# Nanobody variants against an EthD domain-containing protein

The target is a bacterial EthD domain-containing protein: MTIRVAVCYGQPDDPAAFDEHYERVHIPLASKVPGLTGYTYSKASSLDGSAPPYYSVASLFFPDAETLRAGLTSPEMAAAAGDVPNFATGGATLFTHEEVSVLDVG

The starting nanobody, numbered sequentially along its chain: EVQLVESGGGLVQAGGSLRLSCAASGFISDDEIMGWYRQAPGKQRVVVASILGSEHKYYPDSVKGRFTISRDNAKNTVYLQMNSLKPEDTAVYYCAKLRMGRLGKPHWGQGTQVTVSS

Predicted complex (target, then binder):
Amino acid sequence: MTIRVAVCYGQPDDPAAFDEHYERVHIPLASKVPGLTGYTYSKASSLDGSAPPYYSVASLFFPDAETLRAGLTSPEMAAAAGDVPNFATGGATLFTHEEVSVLDVG
Amino acid sequence: EVQLVESGGGLVQAGGSLRLSCAASGFISDDEIMGWYRQAPGKQRVVVASILGSEHKYYPDSVKGRFTISRDNAKNTVYLQMNSLKPEDTAVYYCAKLRMGRLGKPHWGQGTQVTVSS
């Protein structure tokens, strides 16, 4: 039904520089990827207050596998991916998974 | 670990051409983003070309039509053809790679100087 591309960013050398570039430069580039039905970004926290395994996680949503493939192979995705080295000094991990609704209370 | 080495920089007059090469010490796969970046004195490093696989290319407007990125996976090399060079293209040019489908940090080359005289 809905496919999510998760992008997990490792702890950057300079978190303030990461945030500034991501919000000012990267989000505009990534938002142009065709076929997106949603795009969210958040900073990670651990439940126990310790350092989380990732600094931040972004989610790109697509309605199906065909639309995902078109998005991933687009020039807009190439532009967004080409920008990642400029800010992601702690690395980036990308993977996809299908969302299966388990509970929807309306 | 894969190392990236840029070559082909130098001094050229405005209107001229240069071809940069980025040789990788190991295999480059189709699931990797390769790119060329430049940093002029006092400025931030910016992308000037990127490529995913063999055909999905990006160029900012400042170089579109003048610069061409290509890759030769058999030689583990990425190229940047720079035509119609202008003095504002003067910078250190870096190549970088990033695997998007797996955990990994960007790998950067050491850079090659390009100087375009008027």
């Amino acid at each position: 039904m809905t496919i999510r591309v998760a992008v997990c960013y490792g702890q950057p050398d300079d978190p303030a520089a990461f945030d500034e570039h991501y919000e000012r430069v990267h989000i505009p580039l990534a938002s142009k990827v065709p076929g997106l039905t949603g795009y969210t970004y958040s900073k990670a926290s651990s439940l126990d207050g310790s350092a989380p395994p990732y600094y931040s996680v972004a989610s790109l949503f697509f309605p199906d596998a065909e639309t995902l493939r078109a998005g991933l192979t687009s020039p807009e995705m190439a532009a967004a991916a080409g920008d990642v080295p400029n800010f992601a000094t702690g690395g980036a991990t990308l993977f996809t998974h299908e969302e299966v609704s388990v509970l929807d209370v309306g | 670990e894969v190392q990236l080495v840029e070559s082909g920089g130098g001094l050229v007059q405005a209107g001229g051409s240069l071809r940069l090469s980025c040789a990788a010490s190991g295999f480059i796969s189709d699931d990797e983003i390769m790119g060329w970046y430049r940093q002029a004195p006092g400025k931030q490093r910016v992308v000037v070309a990127s490529i995913l696989g063999s055909e999905h290319k990006y160029y900012p407007d400042s170089v579109k039509g003048r610069f061409t990125i290509s890759r030769d996976n058999a030689k583990n090399t990425v190229y940047l053809q720079m035509n119609s060079l202008k003095p504002e293209d003067t910078a250190v040019y870096y190549c970088a790679k990033l695997r998007m489908g797996r955990l990994g940090k960007p790998h950067w080359g050491q850079g090659t100087q390009v100087t375009v005289s008027s």

All structures and binding effects described here are computed predictions, not experimental measurements.

## CDR3 and CDR2 side chains

The first design swaps Leu98Val in the binder's CDR3, and predicted binding is essentially unchanged. Leu98 rests against target Val84 and Pro85, while the shorter valine contacts Ala81 and Pro85. Elsewhere, binder Gln44 gains a hydrogen bond to target Arg24, binder Met100 meets target Met77, and binder Gly101 forms a backbone hydrogen bond with target Leu94. These additions bring no net benefit, so the starting sequence stays as the reference, the best design so far on which each swap is made.

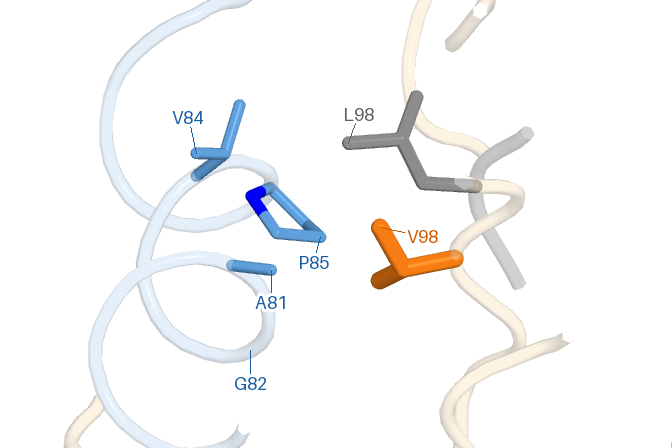
Leu98Val is shown near target Ala81, Gly82, Val84 and Pro85, with the old side chain gray, the new one orange and target residues blue. Throughout, dashed lines are the polar contacts of just the one model drawn; the text counts only contacts that most of the models share.

Lys57Thr, in CDR2, also leaves predicted binding about level. The lysine only grazes target Pro75, and the threonine is similarly marginal beside Pro75 and Ala78, so the position probably contributes little. The bond from binder Gln44 to target Arg24 appears again, but the swap is not kept.

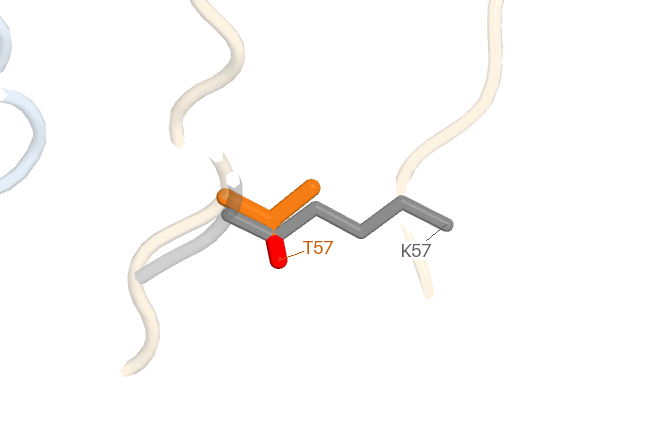
Lys57Thr is shown with no target residue near enough to draw.

Pairing Leu98Val with Pro106Ile in CDR3 gives a predicted loss. In the reference, both original residues lie against target Pro85, and Leu98 also meets target Val84. The double variant cannot be placed reliably on the target. Since Leu98Val alone is neutral, suspicion falls on replacing the proline.

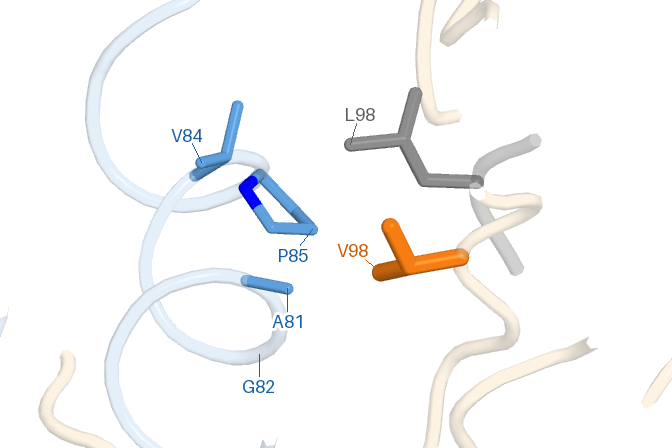
Leu98Val, one of the paired swaps, is shown with target Ala81, Gly82, Val84 and Pro85.

With Arg102Tyr in CDR3, predicted binding holds steady. The arginine skims the target strand at Ala92, Thr93 and Leu94, and the tyrosine only brushes Ala92 and Thr93. Trading a charge for an aromatic ring seems to matter little when neither is closely engaged.

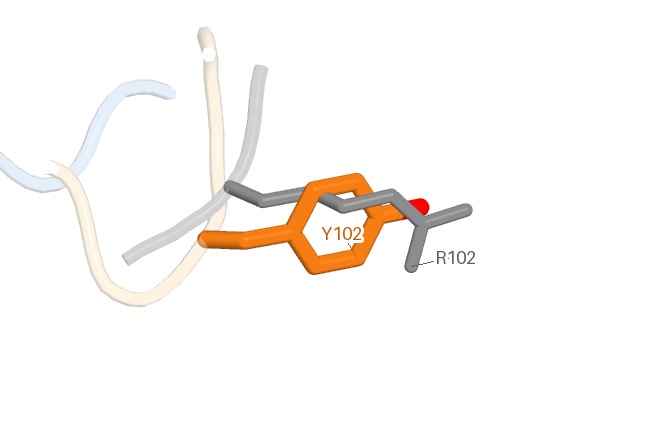
Arg102Tyr is shown without target residues, as none lies close enough.

Next door, Leu103Phe makes no appreciable difference to predicted binding. The leucine's contact with target Thr93 gives way to glancing contacts with Gly91 and Ala92, while binder Gln44 again bonds to target Arg24. The larger ring apparently finds no snug site, and leucine stays.

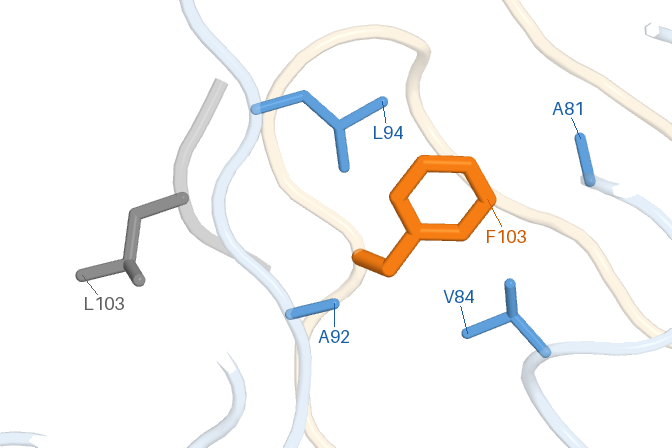
Leu103Phe is shown near target Ala81, Val84, Ala92 and Leu94, with the old binder overlaid on the new pose.

Pro106Gly reduces predicted binding. The proline ring sits against target Pro85, whereas the glycine variant has no dependable bound arrangement. Glycine removes nonpolar surface and frees a backbone that proline restrains, and either effect could unsettle this end of CDR3.

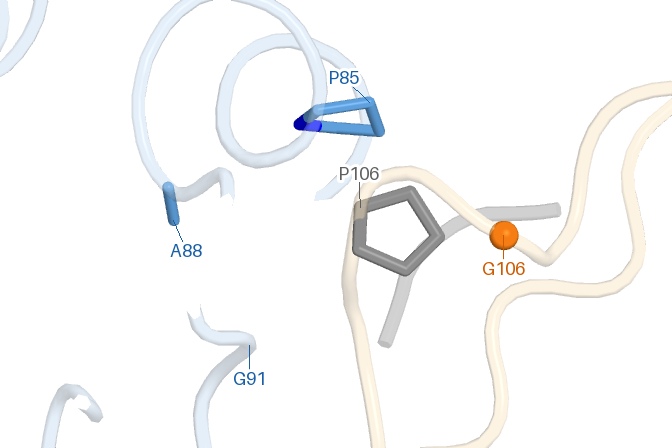
Pro106Gly is shown beside target Pro85, Ala88 and Gly91.

Pro106Ile on its own causes a large predicted loss. The ring that meets target Pro85 is gone, and the modelled complex is too uncertain to assign new contacts. Isoleucine is amply hydrophobic, so the position appears to depend on proline's compact shape or backbone geometry.

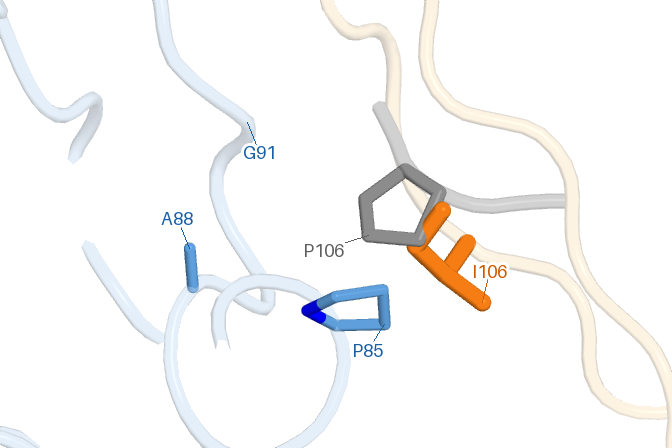
Pro106Ile is shown beside target Pro85, Ala88 and Gly91.

Back in CDR2, Tyr58Pro is neutral for predicted binding. Tyrosine covers target Ala78 and Ala79. Proline retains only Ala79, and binder Ser50 loses its hydrogen bond to the backbone of target Ala78. The contacts do not explain why these losses are tolerated, and the reference keeps tyrosine.

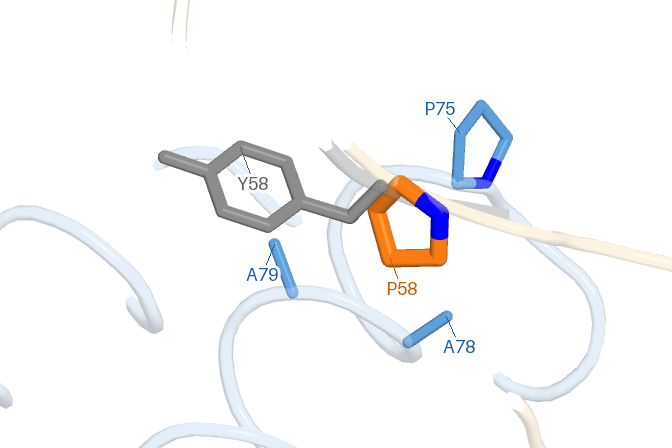
Tyr58Pro is shown with target Pro75, Ala78 and Ala79.

Combining Leu103Gln and Pro106Phe in CDR3 reduces predicted binding. The original residues contact target Thr93 and Pro85, respectively, but the variant yields no trustworthy placement. Neither swap is tested alone, so the blame cannot be divided, although the result agrees with the other replacements of binder Pro106.

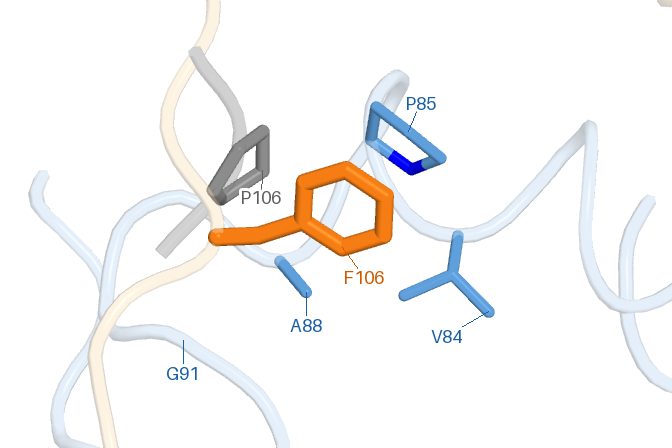
Pro106Phe, one of the paired swaps, is shown with target Val84, Pro85, Ala88 and Gly91.

## CDR1 and CDR2 along the target's helical surface

Ile33Asn, in CDR1, brings a large predicted loss. Isoleucine lies over target Ala81 and Gly82, and with asparagine the binder has no well-defined position. Such small residues leave a fairly flat, nonpolar patch of helix, where a polar amide would plausibly give up water without finding good hydrogen-bond partners.

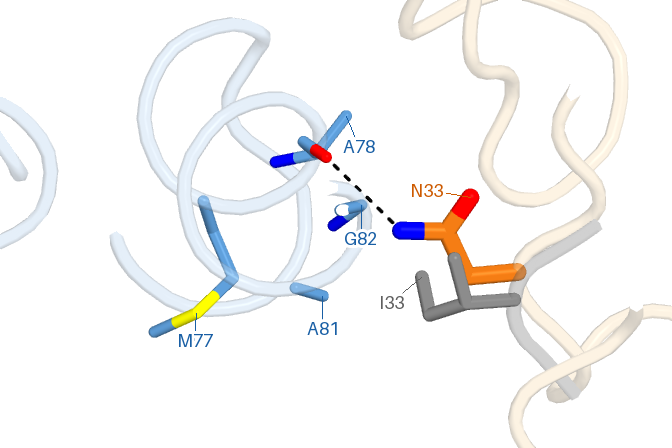
Ile33Asn is shown facing target Met77, Ala78, Ala81 and Gly82.

Predicted binding is about the same after His56Tyr in CDR2. Histidine contacts target Thr73 and hydrogen-bonds to its backbone. Tyrosine gives up that bond but lies across target Thr73 and Ser74, and binder Gln44 bonds to target Arg24. These changes may roughly cancel, and the starting sequence is still the reference.

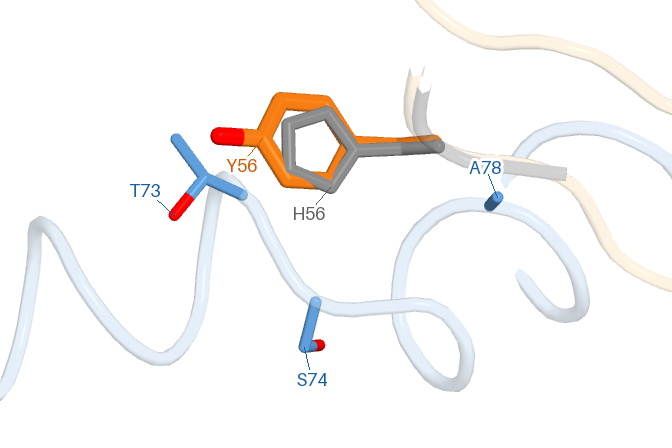
His56Tyr is shown with target Thr73, Ser74 and Ala78.

At the same position, His56Asn produces a large predicted gain. Asparagine keeps the contact with target Thr73 and hydrogen-bonds to the backbone of Leu72, Thr73 and Ser74, where a target helix runs into a loop. Helix ends expose backbone groups that lack partners, and a small amide probably fits them better than either ring does. This design becomes the reference.

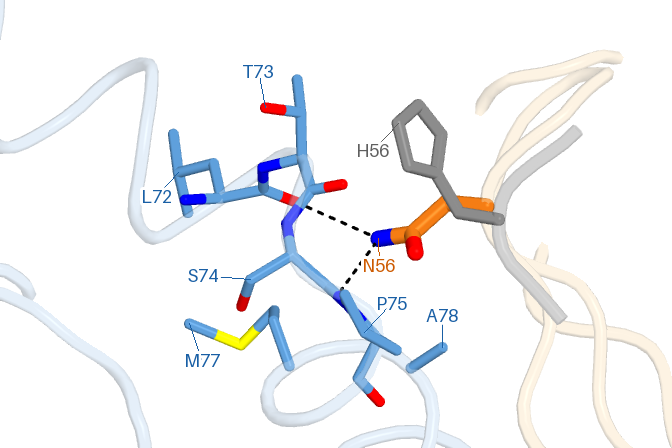
His56Asn is shown among target Leu72, Thr73, Ser74, Pro75, Met77 and Ala78.

## The target helix and its neighbouring strand

On that background, Ile33Val in CDR1 and Leu98Met in CDR3 together improve predicted binding. Val33 keeps target Ala81 but lets go of Gly82. Met98 preserves the leucine's contacts with target Val84 and Pro85 and extends to Gly91 and Ala92, while binder Met100 picks up target Val84. A flexible methionine spanning helix and strand is a reasonable explanation, but neither swap is isolated, so the credit belongs to the pair. Both join Asn56 in the reference.

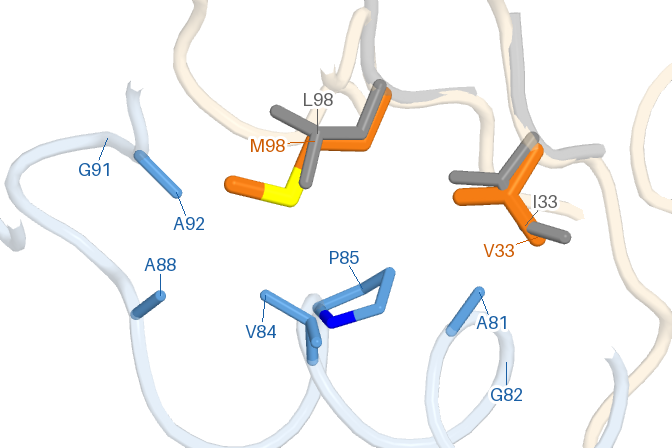
Leu98Met and Ile33Val are shown with target Ala81, Gly82, Val84, Pro85, Gly91 and Ala92.

Ser50Gly, in CDR2, results in a predicted loss. The serine hydrogen-bonds to the backbone of target Ala78, whereas glycine makes no lasting contact. Binder Leu52 also comes away from target Met77 and Ala81. Because the Tyr58Pro design loses the same hydrogen bond without penalty, the cost here may lie in a looser CDR2 and its disturbed packing. Serine stays.

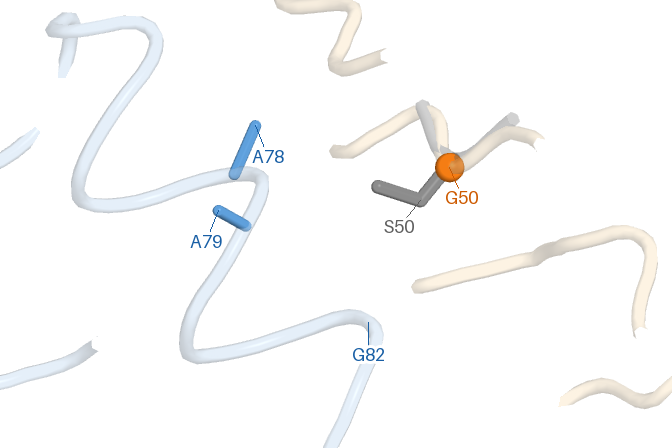
Ser50Gly is shown opposite target Ala78, Ala79 and Gly82.

Predicted binding improves with Gly101Ala in CDR3. Glycine hardly reaches target Thr93 and Leu94, but alanine forms a backbone-to-backbone hydrogen bond with target Ala92. Binder Met100 gains contacts with target Ala81 and Ala92, and the backbone of binder Arg102 bonds to target Thr93. The added methyl restricts backbone freedom, which may favor a loop shape that matches the strand. Ala101 is carried into the new reference.

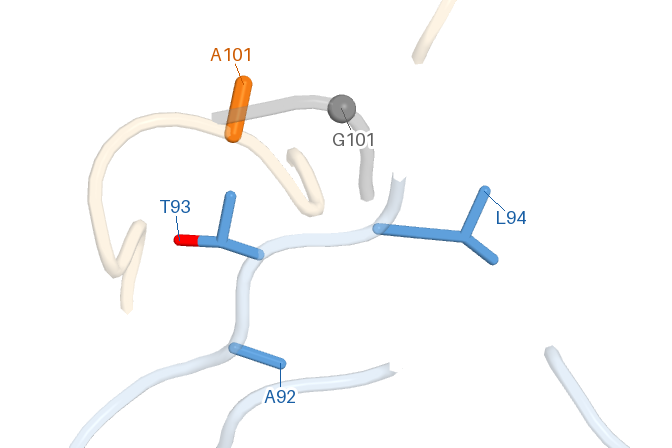
Gly101Ala is shown alongside target Ala92, Thr93 and Leu94.

Ser50Met, back in CDR2, sharply reduces predicted binding. The hydrogen bond to target Ala78 is replaced by a contact with Gly82, and the binder shifts. Its Val33 and Leu52 lose target Ala81, and its framework Tyr37 loses target Asn86. In exchange, binder Ala101 makes a backbone bond with target Leu94, and binder Leu103 meets target Ala81 and Val84. Methionine is probably too long for this space and displaces the binder along the helix, so it is dropped.

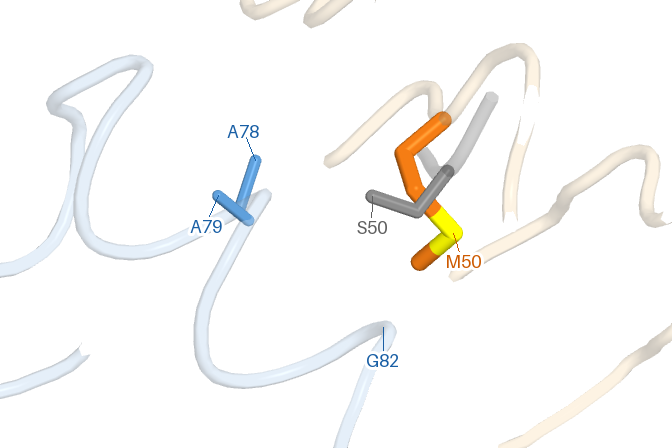
Ser50Met is shown opposite target Ala78, Ala79 and Gly82.

Nearby in CDR2, Leu52Lys gives a predicted loss. Leucine nestles against target Ala78 and Ala81, while lysine finds no consistent partner. Binder Asn56 also loses its bond to the backbone of target Thr73, although binder Pro106 gains a contact with target Thr89. A charged side chain likely prefers solvent to this alanine surface, leaving its neighbours less well supported.

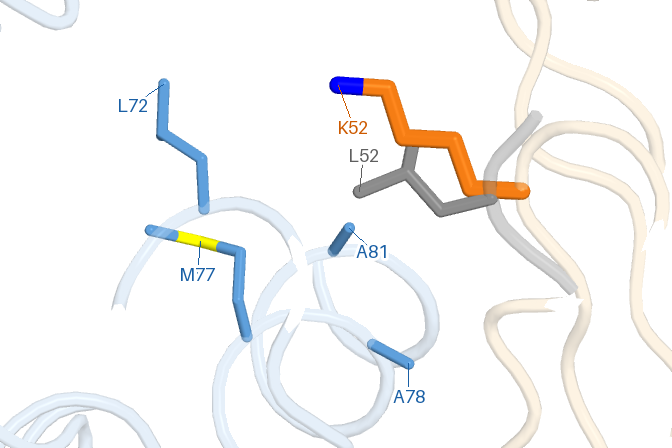
Leu52Lys is shown with target Leu72, Met77, Ala78 and Ala81.

Gly104Leu, in CDR3, leaves predicted binding effectively unchanged. Both residues make the same backbone-to-backbone hydrogen bond with target Ala92, which needs no particular side chain and may explain the tolerance. Binder Met100 loses target Ala81 at no evident cost. The reference keeps glycine.

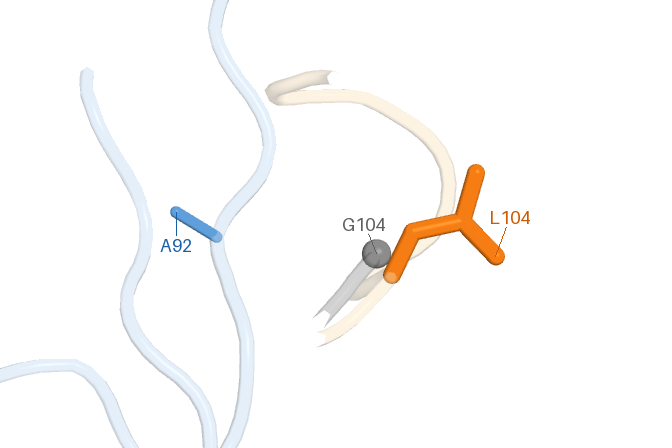
Gly104Leu is shown next to target Ala92.

With Leu52Val in CDR2, there is neither a clear predicted gain nor a loss. Valine holds target Ala78 but falls short of Ala81, which binder Met100 also stops contacting. Set beside the lysine result, this suggests that nonpolar character matters more here than length. Leucine is retained.

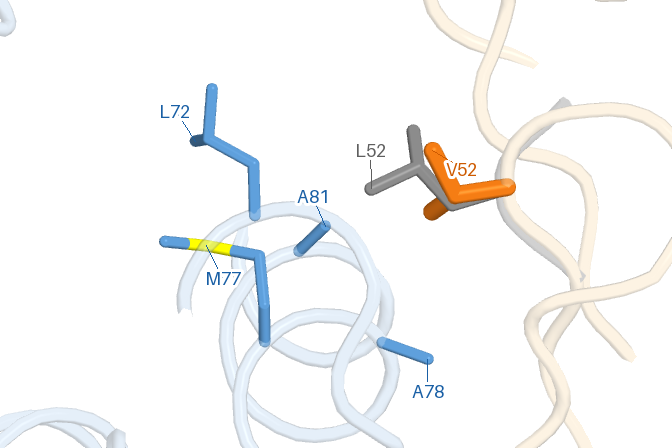
Leu52Val is shown with target Leu72, Met77, Ala78 and Ala81.

## The interface as a whole

The best design in the series carries Ile33Val, His56Asn, Leu98Met and Gly101Ala. It shows a large predicted gain over the start, and its interface is modelled with confidence.

Its sequence is: EVQLVESGGGLVQAGGSLRLSCAASGFISDDEVMGWYRQAPGKQRVVVASILGSENKYYPDSVKGRFTISRDNAKNTVYLQMNSLKPEDTAVYYCAKMRMARLGKPHWGQGTQVTVSS

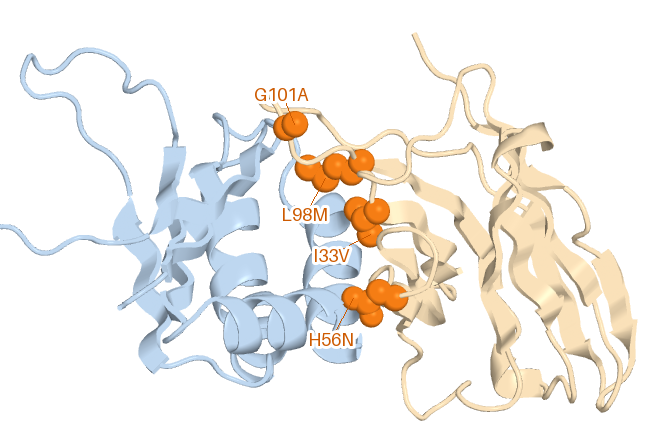
The whole final complex is shown with the target pale blue, the binder pale orange and the side chains that differ from the start as orange spheres.

Along the target's helical surface, the predictions favor compact polar residues that reach the backbone and nonpolar residues that cover the alanines. The clearest preference is for asparagine at binder position 56, bonding to the backbone from target Leu72 to Ser74. Binder position 50 does best with serine facing target Ala78, and positions 33 and 52 suit aliphatic side chains around target Ala81. Binder framework residues Tyr37 and Trp108 also engage this surface, at target Gly82 and Pro85 respectively, though no swap tests them.

In CDR3, the predictions favor proline at 106 against target Pro85, and alanine at 101 within a loop whose backbone bonds to the target strand from Ala92 to Leu94. Methionine at binder position 98, bridging helix and strand, is favored in combination with valine at 33. Binder positions 57, 58, 102, 103 and 104 tolerate the single swaps tried, without benefit.

The changes to avoid, going by predicted binding, are a polar amide at binder position 33, a positive charge at 52, either glycine or a long side chain at 50, and replacing Pro106.